# Mutating a nanobody against a Sel1 repeat

The target is a Sel1 repeat protein from Arachnia, possibly a single domain of it: MSQDVEALIDLGFKAYGRGDNTQAARWWRMAAAQRRSDAMVNLGLLVNNPADRDEATQWFFRAALLGNTDGMLLLSGILQEQGDHAVAQNWLQKAADLGDPRAVDALTRARNTPRRMETDPKHGETDQLDDLTLVD

The starting binder is a nanobody (VHH): DVQLQASGGGSVQAGGSLRLSCVASQNALLLGLMGWYRQVPGSQRERVALIGLSRKNYAGSVEGRFTISRDNAKNSIYLQMNNLKPEDSAVYYCRAFYQGDYWGQGTQVTVSS

Predicted starting complex, target first:
Amino acid sequence: MSQDVEALIDLGFKAYGRGDNTQAARWWRMAAAQRRSDAMVNLGLLVNNPADRDEATQWFFRAALLGNTDGMLLLSGILQEQGDHAVAQNWLQKAADLGDPRAVDALTRARNTPRRMETDPKHGETDQLDDLTLVD
Amino acid sequence: DVQLQASGGGSVQAGGSLRLSCVASQNALLLGLMGWYRQVPGSQRERVALIGLSRKNYAGSVEGRFTISRDNAKNSIYLQMNNLKPEDSAVYYCRAFYQGDYWGQGTQVTVSS
């Protein structure tokens, strides 16, 4: 079924606004099928389950491949949680290269230490998205 | 635990403006689905404005008068309310959905004729 994709996104927001996440996901799946990366991120957020991140990861990855920097940051957070720090860092850097202020700010704070990340035994701590700047 | 703090409510005359602010305690919440709701005593909370990552969505009664925005540097969302009417009087709540559902405390908006 072909519908105006803007209408599909709005129907998703209306359903979400009244607490109907199942129907919101249905509308946003239809919009994501039309390559709308904002719908992919919204859908990933709805299905993001700490016990099973697989579907959310796929939606964030698809959004990130389309240049959506929210998708990149969300994907980076999941990868850091899973211990894939090098891959997570690459997505963070890509979001920063596209000018995302959250990624730029995080990398700017890292640069206020020595320009190369030295061998100090610092590891990123606990909060998965607050640690997006963790680097080697 | 309260992760969102709303402020900026107050009393204004009809036709006036107010700007609500909602500050998140963690920057991660700004990656979520966020928005503003309002409630009049005895009624259910109703959607006012939602913001996804780039897409905004408004209740019909406020479209053209209210603007939702996001400022990631300040961990905040805002609701600019222009041309206020007495029927906009309510307690306004901010909401974030990110790995869970979070609600701020309300801020009262009162619009007098």

Numbering runs sequentially along each chain and follows no antibody scheme. All structures and binding outcomes here come from computation, not measurement.

The site is mostly helical. The target's Phe13, Tyr16, Trp28, Leu45, Leu46, Leu73 and Leu74 offer aromatic and aliphatic surface, bordered by charged residues such as Glu6, Asp10, Asp70 and Arg102. The nanobody meets it chiefly through its three binding loops, CDR1, CDR2 and CDR3. Each round mutates the template, meaning the best binder so far, and is judged against it.

## Round 1: Leu33Ile, Leu50Gly and Arg55Met

Leu33, in CDR1, packs against the target's Tyr16, Trp28, Asn42 and Leu45. In CDR2, Leu50 touches the target's Phe13, while Arg55 forms salt bridges with its Glu6 and Asp10 and rests on its Ile9 and Phe13.

Together, the mutations are predicted to render the binder far less potent. No reliable pose emerges. Glycine removes a hydrophobic side chain and methionine cannot form salt bridges, but the blame cannot be divided.

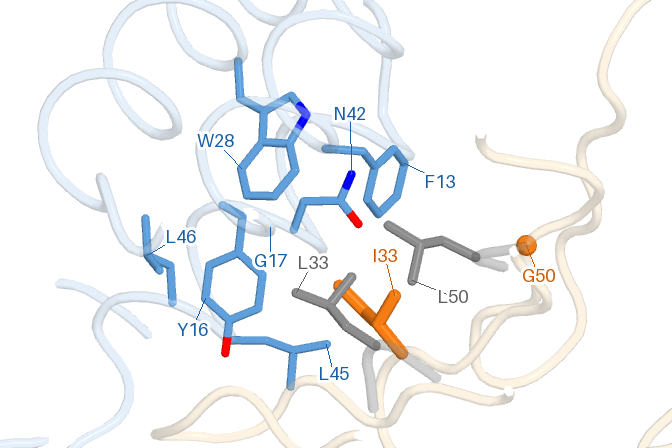
Leu33Ile and Leu50Gly near the target's Phe13, Tyr16 and Trp28, with old side chains gray, new ones orange and target residues blue. Each close-up shows one of several predicted models, with close polar atoms joined by dashes; the description keeps to bonds found in a majority of the models.

## Round 2: Leu33Ile

The template is still the starting design, and now only Leu33 changes, against the target's Tyr16, Trp28, Asn42 and Leu45.

According to the prediction, this variant binds far worse than the template. Its placement is uncertain. Isoleucine branches closer to the backbone than leucine, a shape that may fit poorly in this template's pose.

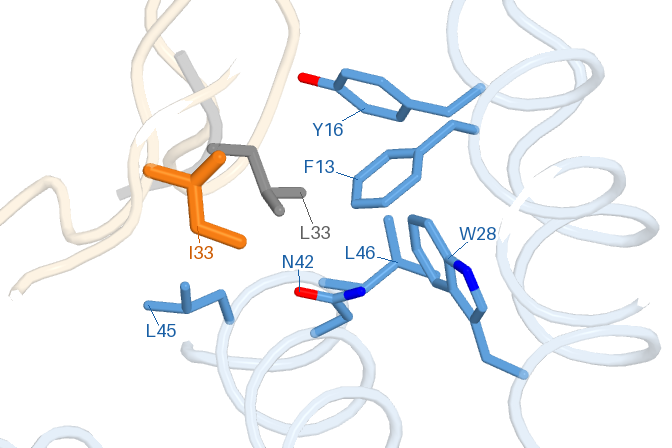
Leu33Ile beside the target's Tyr16, Trp28, Asn42 and Leu45.

## Round 3: Ala28Val

Ala28 lies in CDR1 and makes no lasting contact with the target.

Ala28Val yields a looser binder in the model. No dependable pose results, and the contacts do not explain the loss.

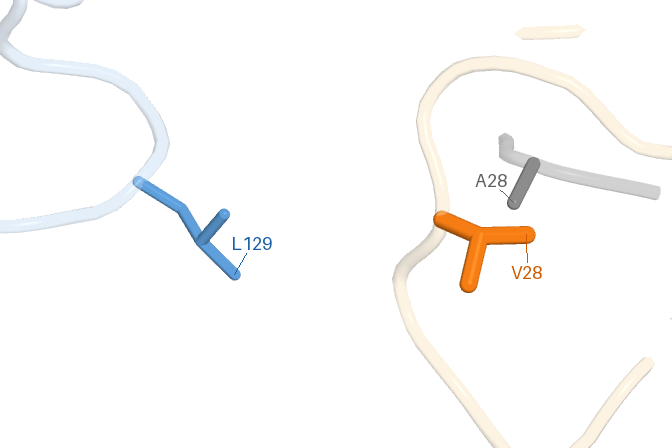
Ala28Val with the target's Leu129.

## Round 4: Gly32His

Gly32, in CDR1, only grazes the target's Leu45.

The predicted consequence is greatly weakened binding. The complex is not modelled with confidence. A histidine ring may lack room here, or the loop may need a backbone shape that glycine adopts more easily.

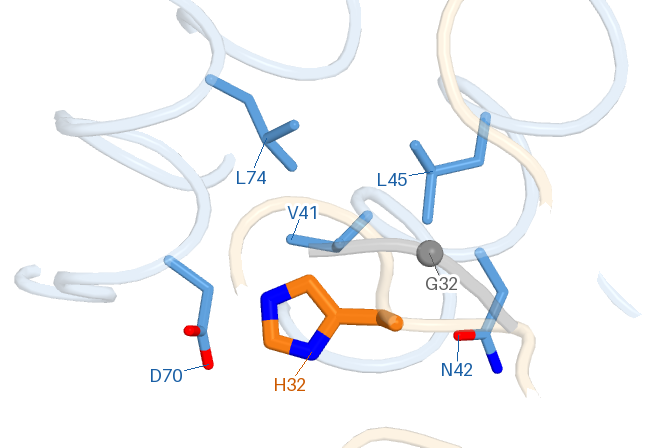
Gly32His near the target's Val41, Asn42 and Leu45.

## Round 5: Tyr98His

Tyr98, in CDR3, lies against the target's Leu45.

The Tyr98His variant is computed to be a far worse binder than the template. It finds no convincing pose. The smaller, more polar ring is probably a poorer partner for leucine.

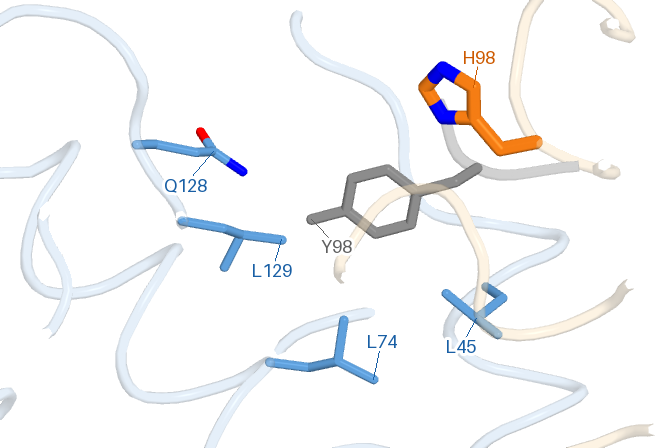
Tyr98His, laid onto the template's pose, near the target's Leu45 and Leu74.

## Round 6: Leu31Ala

Leu31, in CDR1, packs against the target's Leu73, Leu74 and Arg102.

Relative to the template, Leu31Ala is expected to make a poorer binder. The pose is uncertain, but a methyl group is probably too short to cover this hydrophobic patch.

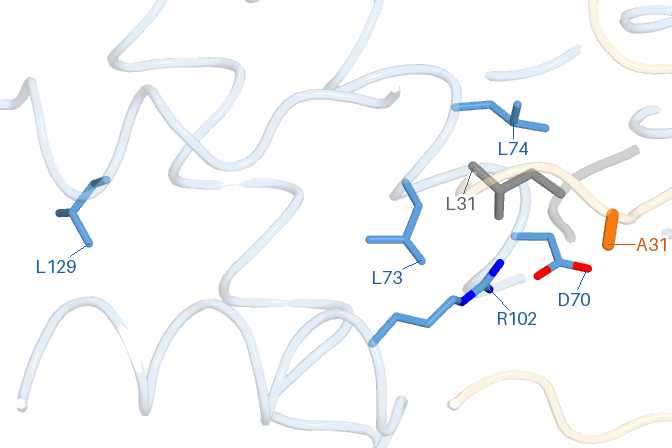
Leu31Ala facing the target's Leu73, Leu74 and Arg102.

## Round 7: Tyr98Trp

The binder's Tyr98, which touches the target's Leu45, now receives a larger ring.

Tyr98Trp renders the binder less potent in the prediction, though the loss is smaller than with histidine. No trustworthy pose appears. Aromaticity alone seems insufficient, so tyrosine's particular shape or its hydroxyl may matter.

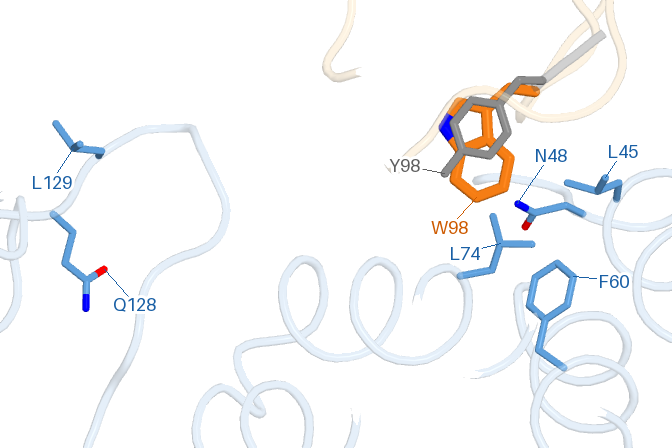
Tyr98Trp near the target's Leu45, Asn48 and Leu74.

## Round 8: Leu31Glu

An acidic residue replaces the binder's Leu31, against the target's Leu73, Leu74 and Arg102.

According to the prediction, the variant binds far worse than the template. Its position on the target is unresolved. Glutamate could in principle pair with Arg102, but placing a charge against two leucines, close to the target's Asp70, probably costs more.

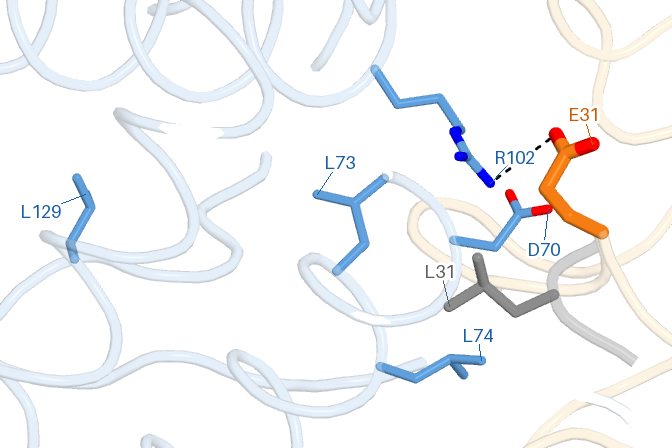
Leu31Glu among the target's Asp70, Leu73, Leu74 and Arg102.

## Round 9: Leu31Ile, Gly52Arg and Phe97Leu

Leu31 covers the target's Leu73, Leu74 and Arg102. Gly52, in CDR2, has no stable contact, and Phe97, in CDR3, packs against the target's Tyr16 and Leu46.

Applied together, these mutations yield a far tighter predicted binder, which becomes the template.

The pose shifts. Arg52 forms a salt bridge with the target's Asp70, hydrogen-bonds to its Asn42 and packs against its Phe13 and Val41. Ile31 keeps the old contacts and adds the target's Asp70, while Leu97 adds the target's Leu45.

Unchanged binder residues respond too. Leu33 and Tyr98 both leave the target's Leu45, Leu33 reaches its Phe13, Arg95 hydrogen-bonds to its Tyr16, and the Tyr98 backbone bonds to its Asn48. Arginine's long stem and charged tip suit this mixed surface, but no single mutation can be credited with the gain.

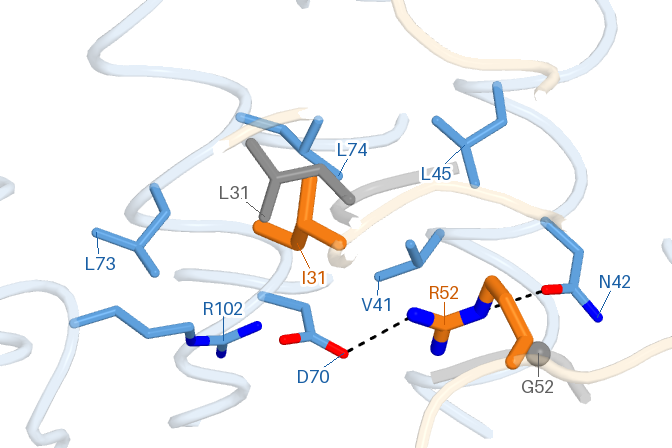
Leu31Ile and Gly52Arg with the target's Val41, Asn42, Asp70, Leu73 and Leu74.

## Round 10: Leu97Trp

In the new template, Leu97 sits against the target's Tyr16, Leu45 and Leu46.

The computed consequence is greatly weakened binding. No credible pose is found. The space accepts leucine, and held phenylalanine in the earlier pose, but tryptophan's double ring is probably too bulky.

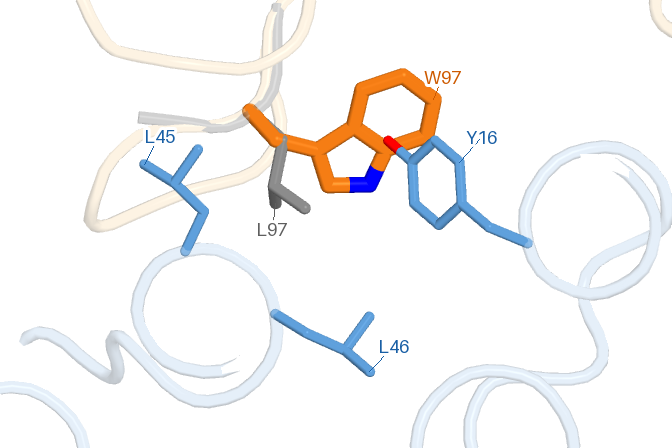
Leu97Trp, laid onto the template's pose, beside the target's Tyr16, Leu45 and Leu46.

## Round 11: Gly100Val

Gly100, in CDR3, just brushes the target's Asn48.

The Gly100Val variant is predicted to be a far worse binder than the template. Val100 does pack against the target's Pro50, so the contacts do not account for the loss. A branched residue may strain the loop where glycine lets it bend.

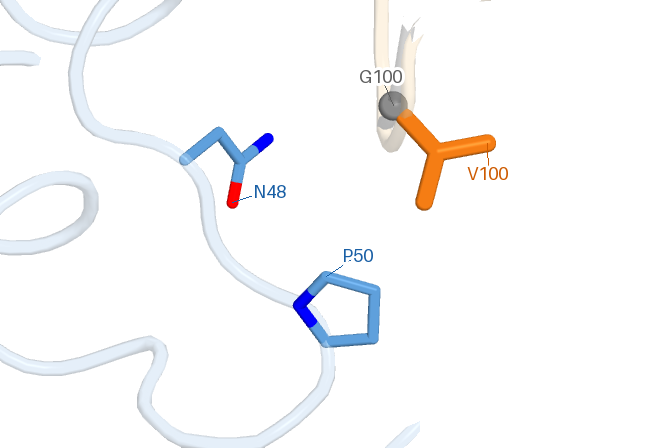
Gly100Val near the target's Asn48 and Pro50.

## Round 12: Leu50Val

The binder's Leu50 now rests on the target's Phe13 and Tyr16.

Relative to the template, Leu50Val makes a poorer binder in the model. Valine touches both rings and the binder's Leu33 regains the target's Leu45, but the binder's Arg95 loses its hydrogen bond and packing with Tyr16. The shorter side chain may unsettle the arrangement around that tyrosine.

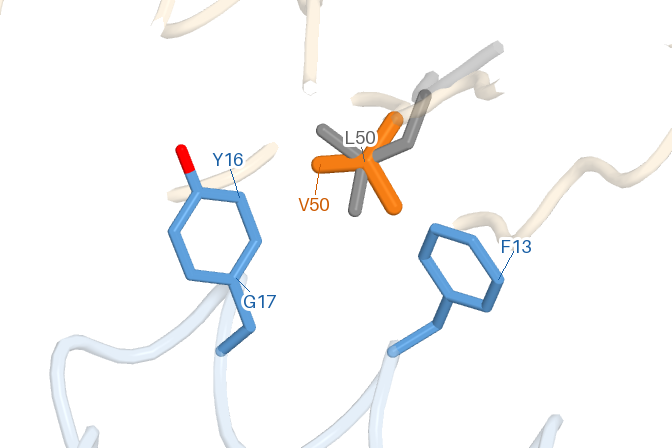
Leu50Val against the target's Phe13 and Tyr16.

## Round 13: Tyr98Arg

In this template, Tyr98 packs against the target's Leu74, and its backbone hydrogen-bonds to the target's Asn48.

Tyr98Arg is predicted to render the binder far less potent. The pose becomes unreliable. Any residue at this position has a backbone, so the likelier problem is the exchange of a ring for a flexible, charged chain beside leucine.

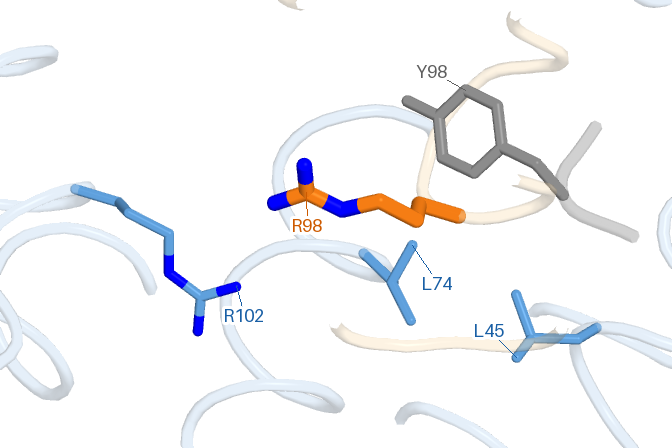
Tyr98Arg near the target's Leu45, Leu74 and Arg102.

## Round 14: Arg95Lys

Arg95, at the base of CDR3, both hydrogen-bonds to and packs against the target's Tyr16.

According to the prediction, the Arg95Lys variant binds better than the template, and it is carried forward. Lys95 keeps the hydrogen bond without the packing, and the binder's Asp101 now also bonds to Tyr16. Lysine's smaller tip may make room for this second partner.

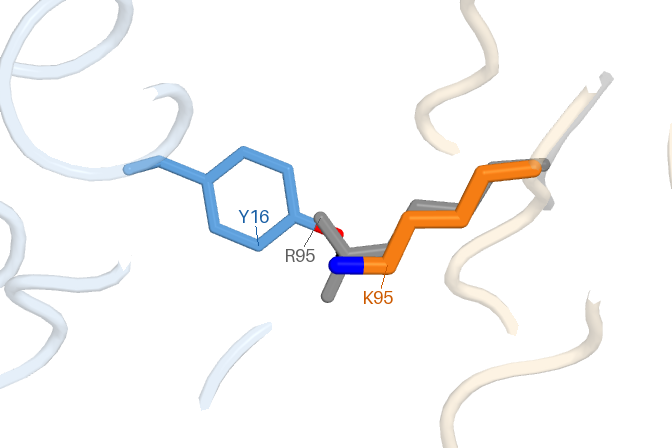
Arg95Lys beside the target's Tyr16.

## Round 15: Ile31Leu, Arg52Gln and Lys95Tyr

Ile31 touches the target's Asp70, Leu73 and Leu74. Arg52 engages its Phe13, Val41, Asn42 and Asp70, and Lys95 hydrogen-bonds to its Tyr16.

The combination yields a far looser predicted binder. No pose can be trusted. Glutamine cannot keep the salt bridge, and tyrosine may crowd Tyr16, but neither these effects nor the return to leucine is tested alone.

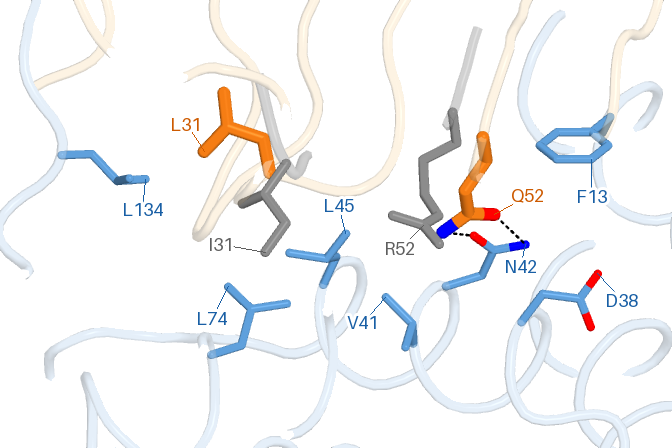
Arg52Gln and Ile31Leu with the target's Phe13, Val41, Asn42 and Leu74.

## Round 16: Leu33Ile

The mutation of round 2 returns on the current template, where Leu33 packs against the target's Phe13, Tyr16 and Trp28.

The predicted consequence is strengthened binding, and the variant becomes the template. Ile33 touches the same three rings, so the contacts alone do not explain the gain. The shift in round 9 changed this position's neighbors, and the new surroundings may suit isoleucine's shape. A mutation's effect depends on the rest of the binder.

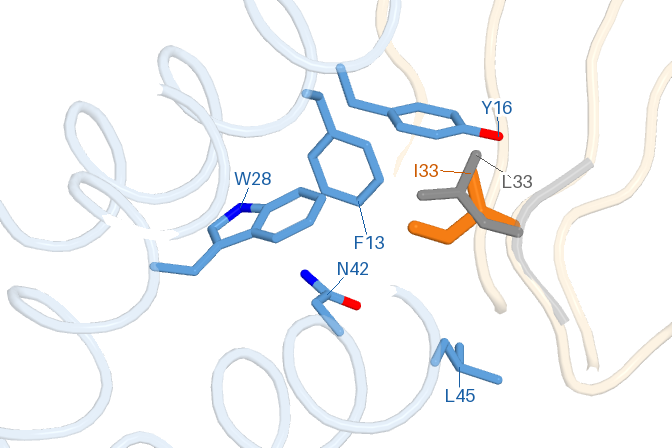
Leu33Ile against the target's Phe13, Tyr16 and Trp28.

## Round 17: Gln99His

Gln99, in CDR3, lies along the target's Arg53 and hydrogen-bonds to it.

The Gln99His variant is computed to be a worse binder than the template. His99 leaves Arg53, instead bonding to the target's Asn48 and packing against its Leu74 and Ile78. The binder's Leu97 loses the target's Leu46, and its Asp101 loses the bond to Tyr16. The new contacts seem to come at the expense of the rest of the loop.

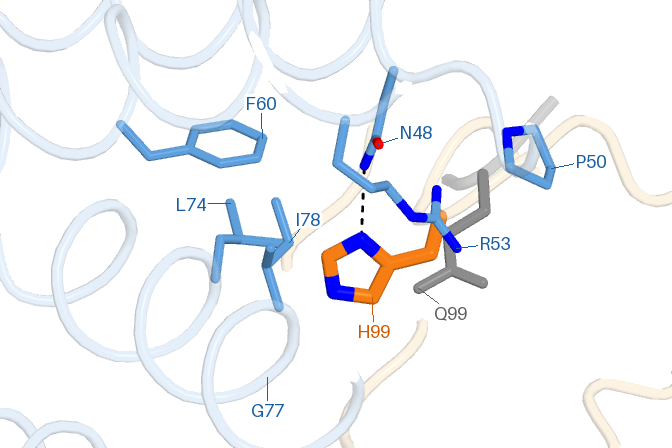
Gln99His among the target's Asn48, Arg53, Leu74 and Ile78.

## What this target wants from a binder

The best design overall comes from round 16 and carries Leu31Ile, Leu33Ile, Gly52Arg, Arg95Lys and Phe97Leu: DVQLQASGGGSVQAGGSLRLSCVASQNALLIGIMGWYRQVPGSQRERVALIRLSRKNYAGSVEGRFTISRDNAKNSIYLQMNNLKPEDSAVYYCKALYQGDYWGQGTQVTVSS

It is predicted to bind far better than the starting design, with a confidently modelled interface.

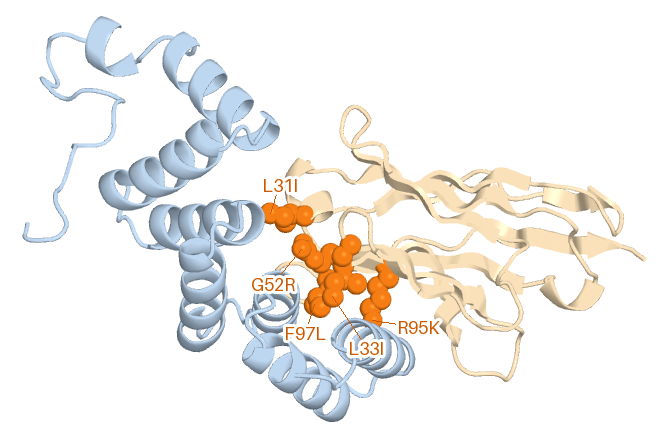
The final complex, with the target pale blue, the binder pale orange and the side chains that differ from the start as orange spheres.

The predictions favor medium-sized aliphatic side chains at the hydrophobic core. The binder's Ile33 and Leu50 cover the target's Phe13 and Tyr16, Leu97 meets its Tyr16, Leu45 and Leu46, and Ile31 covers its Leu73 and Leu74. The binder's Tyr98 outperforms every replacement tried.

Around this core, the favored design places matched polar groups. The binder's Arg52 pairs with the target's Asp70, and Arg55 with its Glu6 and Asp10, although neither arginine is tested alone. The binder's Lys95 and Asp101 hydrogen-bond to the target's Tyr16, and Gln99 to its Arg53.

The predictions disfavor shortening the side chains at binder positions 31 and 50, adding charge at 31 or 98, putting tryptophan at 97, and replacing the glycines at 32 and 100 with bulky residues. They favor isoleucine at 33 only in the later template, so a rejected mutation can deserve another test once the pose has moved.